Researcher: The target is a SpoVG family protein from unclassified bacteria.

Target sequence: MTMSDRPDLTSGKPASHTITEVRIRLAPGSGSGLVAFASCVYGGVLLNDIAIRRDPAGHLYLTFPRKLAASGRPHPLHHPIDRGTAAQFEAAVIGQVRQLLGPGEGAAGS

Starting minibinder sequence: GKMITLKEAREIIRRFRKKGYNMGAIIYRNKKTGELIIEITPLSLKRWERILKEYQSPENKDKYEQVAIIAFKRRLSQ

Computed backbone of the complex, before any changes:
């Protein structure tokens, strides 16, 4: 058995988890596009300090927390590792924030 | 702001669900910093009870005030 050739044994369906207990902390105007911080529960794990940001075109997106090492290099604390999971977090956090704003919301084109 | 009781929460959830909503948001403010915290959760008494207990605990009741309750309908993705 080689370490590079185990697709059949490792290609099982990925486990899915729900994202729950979304908590939003609105940030005062920062000038960096930061809108808020979010926390949520995923697979029984509390994930904190997810930033909600707005780009210059007005689109909302998430950034996940990083910590500076003693060398000054940033390294991630937690983040999605595939596009499907990343989309799930975007929907659960940003989608709910937009629904919270209610009908007629559409600052940057709803 | 006075925080709602569990009895009031049960009635609020019942009314929102009758209007077709399935999600709620309870909004708190940290009295010291002014920070707003939005607790987004389904209109479920079990989930609301846990949130209410957290914010009405002796540690939190003097730090936070409830400033709004909002309902909405989650439309997409599921």

Modeller: All structures and binding effects here are model predictions, so experiments might show otherwise.

Researcher: Is the binder substitution F72Y a gain or a loss for binding?

Modeller: A predicted gain, and it becomes the current lead. Phe72, on the binder's third strand, rests against target Gln99 and Leu100. Tyrosine keeps both contacts and also reaches target Gln96, forming a hydrogen bond. Its hydroxyl probably suits this partly polar helix surface while the ring still covers the leucine. Binder Lys73 also gains a backbone hydrogen bond to target Gln99.

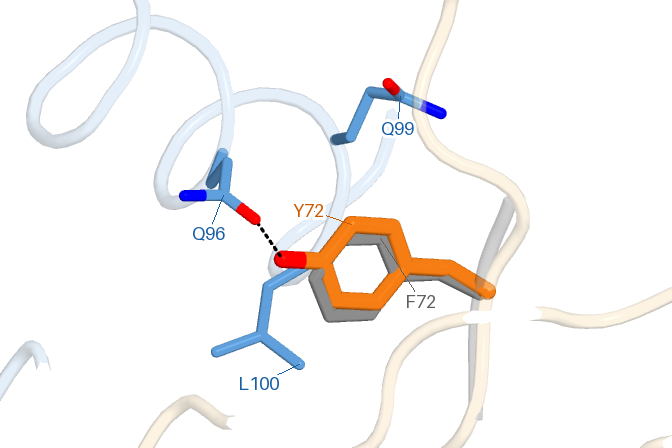
F72Y with the old binder overlaid on the new pose, showing the old side chain in gray, the new in orange, and target Gln96, Gln99 and Leu100 in blue. In every panel, a dashed line is a polar contact in that particular model; the text counts only contacts that most of the models share.

Researcher: What does I37L do to affinity?

Modeller: It sharply lowers predicted affinity. Ile37, on the binder's second strand, lies against target Arg23 and Arg25, whereas the leucine variant has no reliable bound arrangement. Isoleucine branches close to the backbone and favors strands, so leucine may lose that support despite being similarly hydrophobic.

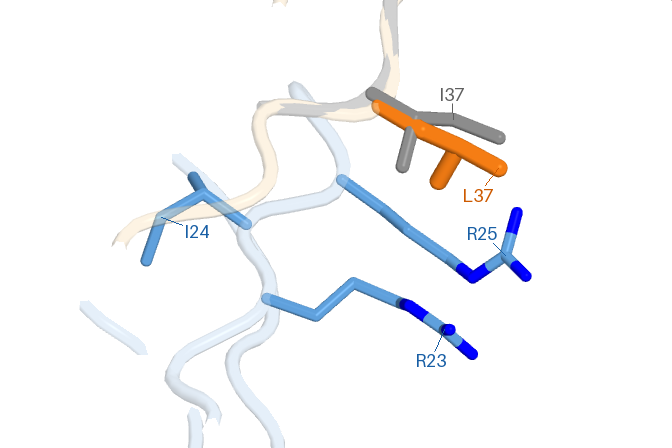
I37L overlaid on the earlier pose, with target Arg23, Ile24 and Arg25.

Researcher: Would the E39D variant bind less well than the current lead?

Modeller: No, it is predicted to bind better, and it is carried forward. On the binder's second strand, aspartate keeps glutamate's packing and salt bridge with target Arg23. The shorter side chain may hold that charge in place with less flexibility. Binder Arg47 also trades contact with target Thr20 for a salt bridge with target Glu21.

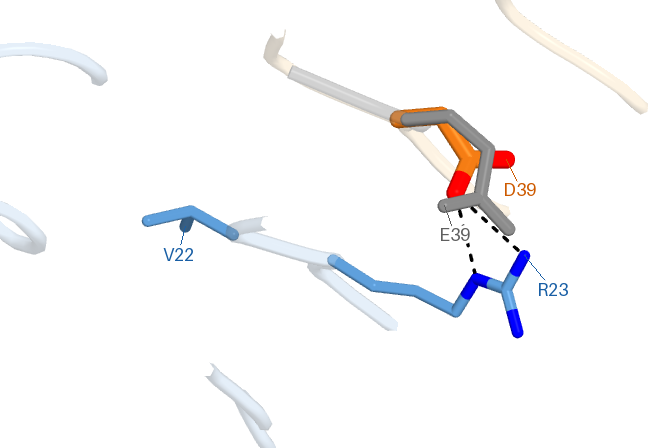
E39D with target Val22 and Arg23.

Researcher: Does I38L improve binding?

Modeller: No, it is a large predicted regression. Binder Ile38 pairs its backbone with target Ile24, joining strand to strand, and nestles against target Ile24 and Leu26. With leucine, the binder cannot be placed confidently. This hydrophobic patch seems sensitive to side-chain shape.

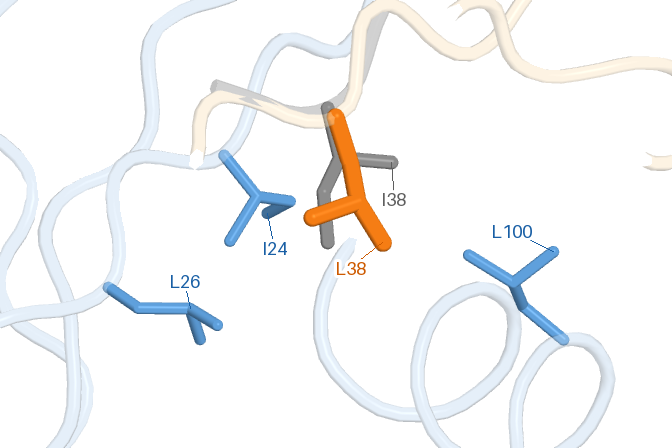
I38L with target Ile24, Leu26 and Leu100.

Researcher: How would you describe the impact of I38Y?

Modeller: Strongly negative in the prediction, so Ile38 stays. Its strand pairing and hydrophobic contacts again give way to an uncertain pose. Tyrosine is bulkier and more polar, but since leucine also fares badly, the likelier common cause is losing isoleucine's particular fit.

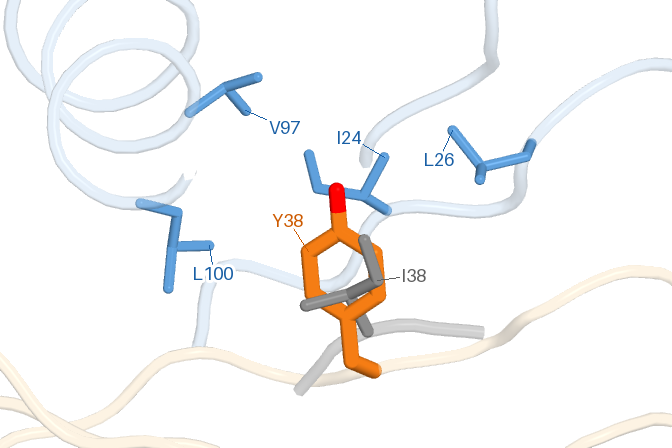
I38Y overlaid on the earlier pose, with target Ile24, Leu26, Val97 and Leu100.

Researcher: Is Y55T a gain or a loss, in your view?

Modeller: A large predicted loss. Tyr55, on the binder's second helix, only grazes target Arg23, yet the threonine variant has no dependable docking position. That faint contact does not explain the result. The ring may help support the binder's own fold.

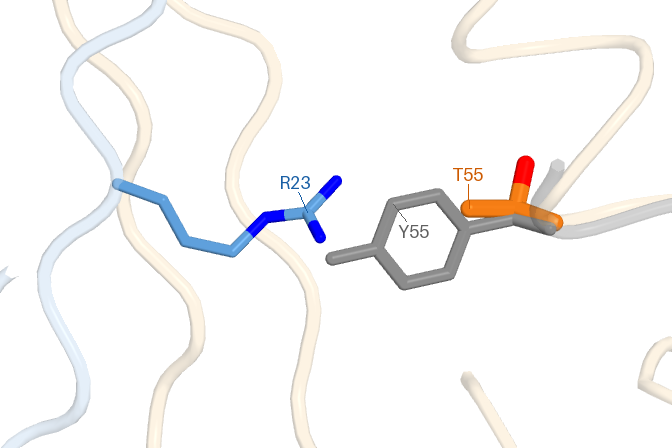
Y55T overlaid on the earlier pose, with target Arg23.

Researcher: What happens to affinity with E35D?

Modeller: It is expected to fall steeply. Glu35, on the binder's second strand, lies along target Arg25 and forms a salt bridge with it. Aspartate has the same charge but makes no lasting target contact, probably because it is one carbon shorter.

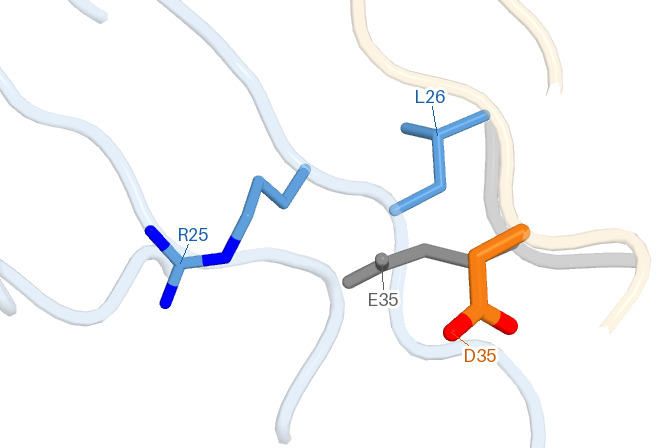
E35D with target Arg25 and Leu26.

Researcher: Would R50H bind less well than the current lead?

Modeller: Yes, less well, as modelled. Arg50 extends from the binder's second helix to form a salt bridge with target Glu21. Histidine keeps no consistent contact with the target. Being shorter and mostly uncharged at neutral pH, it is presumably a poor partner for that acid.

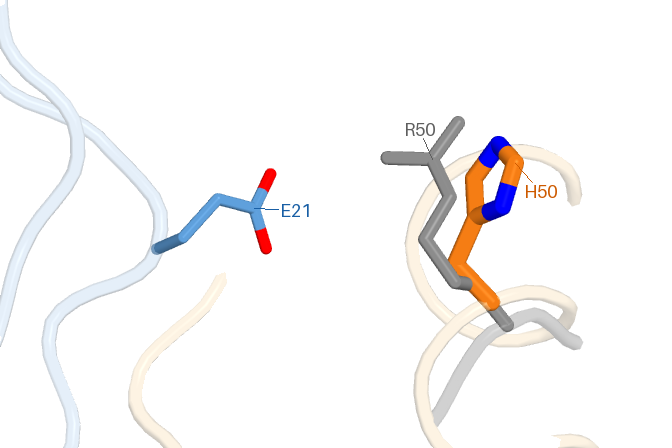
R50H with target Glu21.

Researcher: Does the R75E variant represent an improvement?

Modeller: No, a predicted regression. Arg75, in a binder loop, just brushes target Gln99, and glutamate loses even that. So small a contact explains little. The charge reversal may matter, though no lost salt bridge points to it.

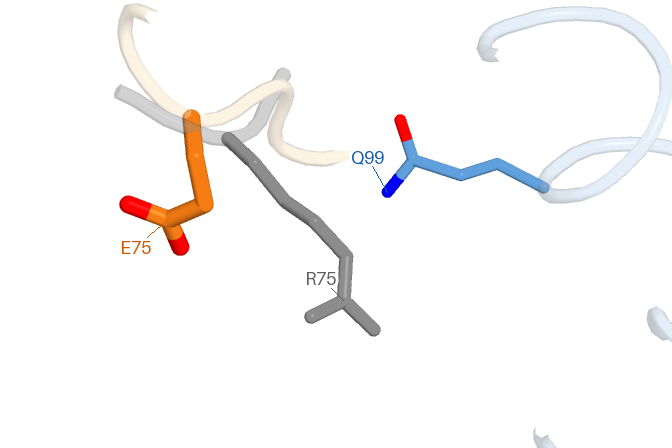
R75E with target Gln99.

Researcher: What impact does I69T have on binding?

Modeller: A strongly negative one, by prediction. Ile69, on the binder's third strand, contacts Gly109 near the end of the target chain and shares a backbone hydrogen bond with it. Threonine keeps that bond and replaces the packing with another hydrogen bond to the same backbone. Meanwhile, binder Lys73 loses its bond to target Gln99, and binder Arg74 loses contact with target Gln96. A smaller, polar residue may unsettle this stretch of the binder, costing more than the added bond returns.

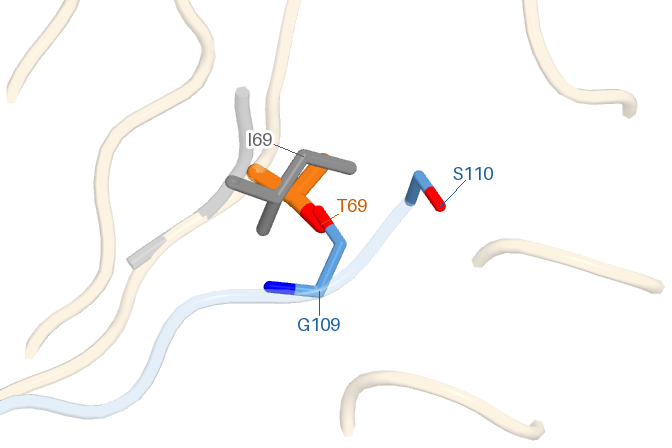
I69T with target Gly109 and Ser110.

Researcher: Would you call G24A a gain or a loss?

Modeller: A predicted gain, and it joins F72Y and E39D in the current lead. Neither glycine nor alanine at this site on the binder's first strand touches the target consistently. Binder Arg47 returns to target Thr20 and gives up its salt bridge with target Glu21, so the contacts offer no clear explanation. Alanine may steady the strand by restricting its backbone or filling space within the binder.

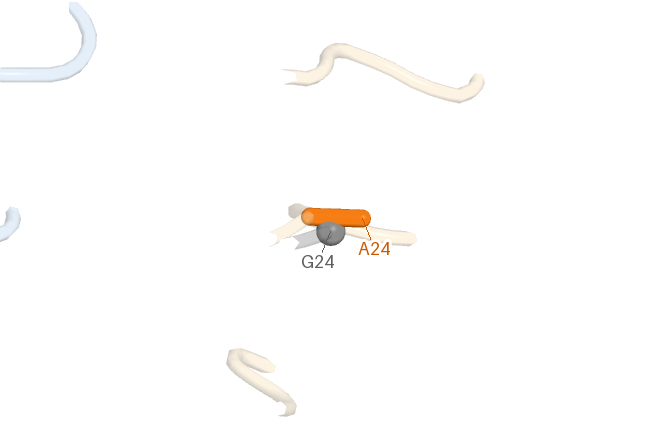
G24A, with no target residue near enough to be drawn.

Researcher: What does D39L do to affinity?

Modeller: It greatly lowers computed affinity. Leucine still lies against target Arg23 but cannot form the salt bridge that binder Asp39 makes. Binder Ile37 also loses contact with that arginine, although binder Glu35 gains packing against target Arg25. Since both glutamate and aspartate form the bridge, negative charge appears to be the main requirement here.

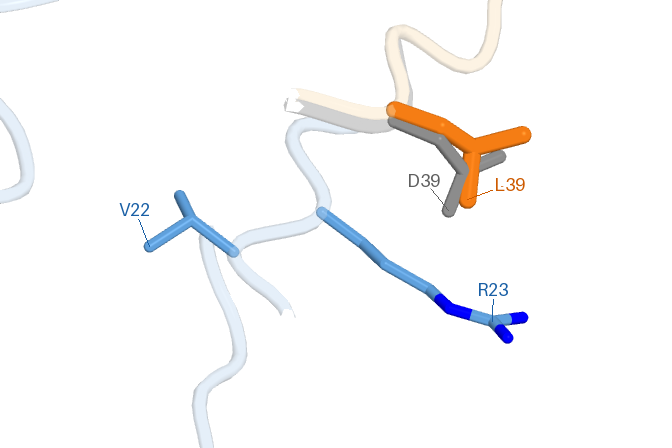
D39L with target Val22 and Arg23.

Researcher: Would the Y72Q variant bind less well than the current lead?

Modeller: Yes, weaker binding is predicted. Glutamine retains contact with target Leu100 but loses tyrosine's hold on target Gln96 and Gln99, including the hydrogen bond. Elsewhere, binder Ile38 replaces binder Ile40 against target Leu100, and binder Arg74 gains a hydrogen bond to the backbone of target Ile19. A flexible amide apparently cannot cover the helix as a ring does.

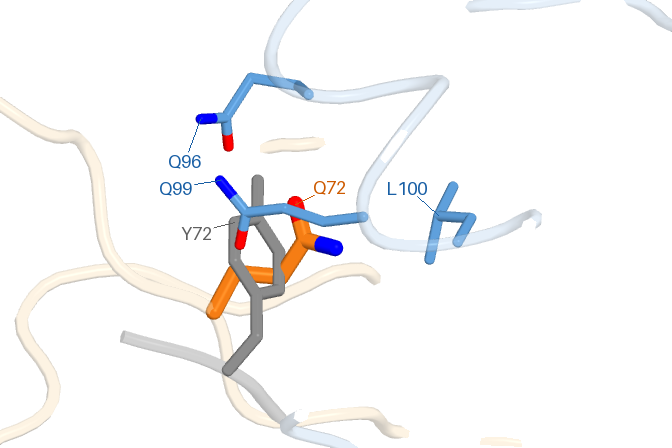
Y72Q with target Gln96, Gln99 and Leu100.

Researcher: Is E54Q an improvement?

Modeller: No, a severe regression in modelled binding. Glu54, on the binder's second helix, forms a salt bridge with target Arg23. Glutamine is nearly the same size but neutral, and no trustworthy complex emerges. This suggests the arginine is best met by binder Glu54 and Asp39 together.

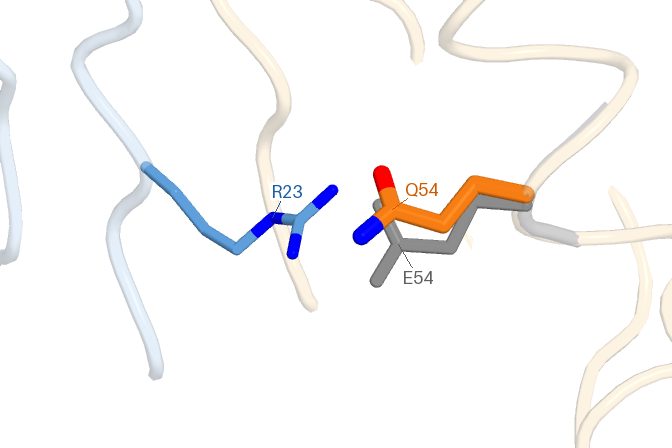
E54Q overlaid on the earlier pose, with target Arg23.

Researcher: How would you describe the effect of Y72K?

Modeller: Strongly negative, according to the prediction. Lysine contacts target Gln99 and bonds to its backbone, but gives up tyrosine's contacts with target Gln96 and Leu100. Binder Ile38 gains contact with that leucine, while binder Arg47, Ile70 and Arg74 lose theirs with target Thr20, Leu100 and Gln96, respectively. Phenylalanine, tyrosine and glutamine all reach the leucine from this position, which may be why lysine costs so much.

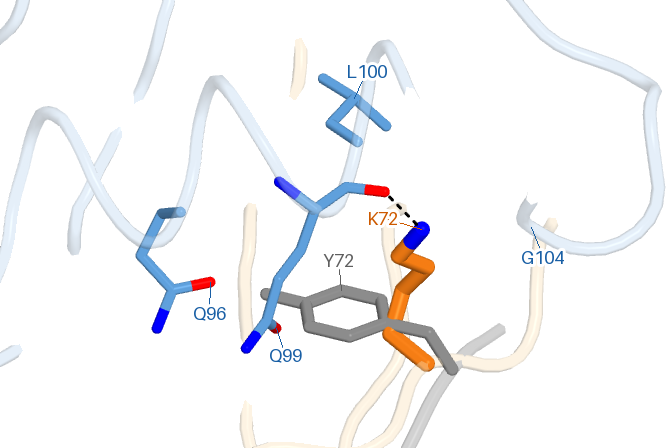
Y72K with target Gln96, Gln99, Leu100 and Gly104.

Researcher: With Ala24 now in the binder, is E35D a gain or a loss?

Modeller: A predicted loss, though a smaller one than before. The salt bridge from binder Glu35 to target Arg25 disappears, and aspartate again finds no stable partner on the target. Binder Ile40 also loses contact with target Leu100, and binder Lys73 its bond to target Gln99. Insufficient reach remains the likely cause.

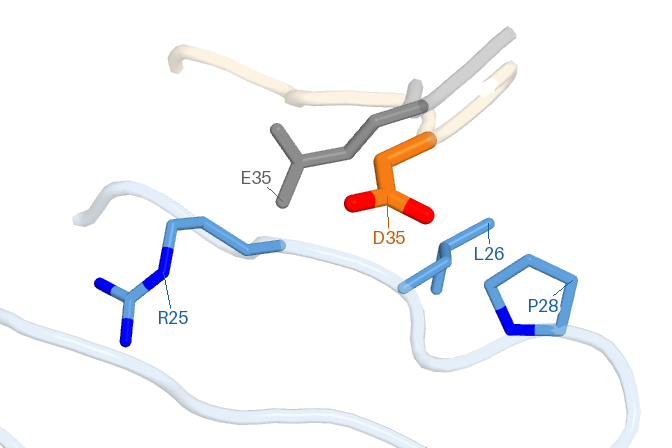
E35D with target Arg25, Leu26 and Pro28.

Researcher: Which design comes out best overall?

Modeller: The one carrying G24A, E39D and F72Y. It is predicted to bind far better than the starting design, with a confidently modelled interface.

Final sequence: GKMITLKEAREIIRRFRKKGYNMAAIIYRNKKTGELIIDITPLSLKRWERILKEYQSPENKDKYEQVAIIAYKRRLSQ

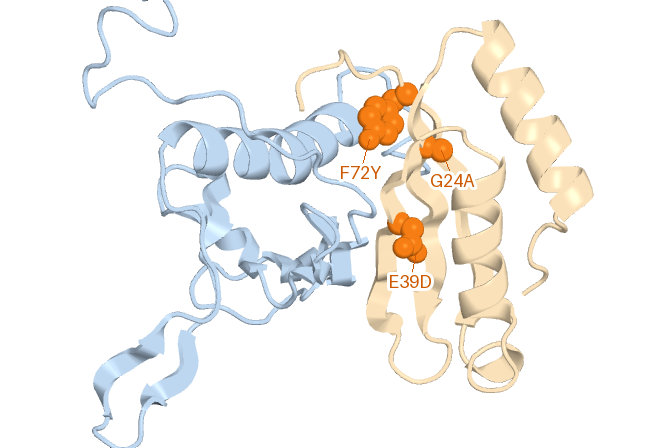
The whole final complex, with the target in pale blue, the binder in pale orange, and the G24A, E39D and F72Y side chains as orange spheres.

Researcher: What does this target want from a binder?

Modeller: The predictions favor a binder strand whose Leu36, Ile38 and Ile40 pair with the backbone of target Leu26, Ile24 and Val22, with isoleucine preferred at binder positions 37 and 38. Around it, they favor complementary charges of suitable length: binder Glu35 for target Arg25, binder Asp39 and Glu54 for target Arg23, and binder Arg50 for target Glu21.

Against the target helix, they favor binder Tyr72, whose ring and hydroxyl suit target Gln96, Gln99 and Leu100, while binder Ala25, Ile40 and Ile70 add hydrophobic cover for that leucine. Binder Ala24, Tyr55, Ile69 and Arg75 are also preferred, possibly for indirect reasons.

They argue against neutralizing the binder's charges at 39, 50 or 54, shortening its Glu35, or replacing its ring at 72 with a flexible polar chain. Even a mild-looking change from isoleucine to leucine in the pairing strand carries a heavy predicted cost.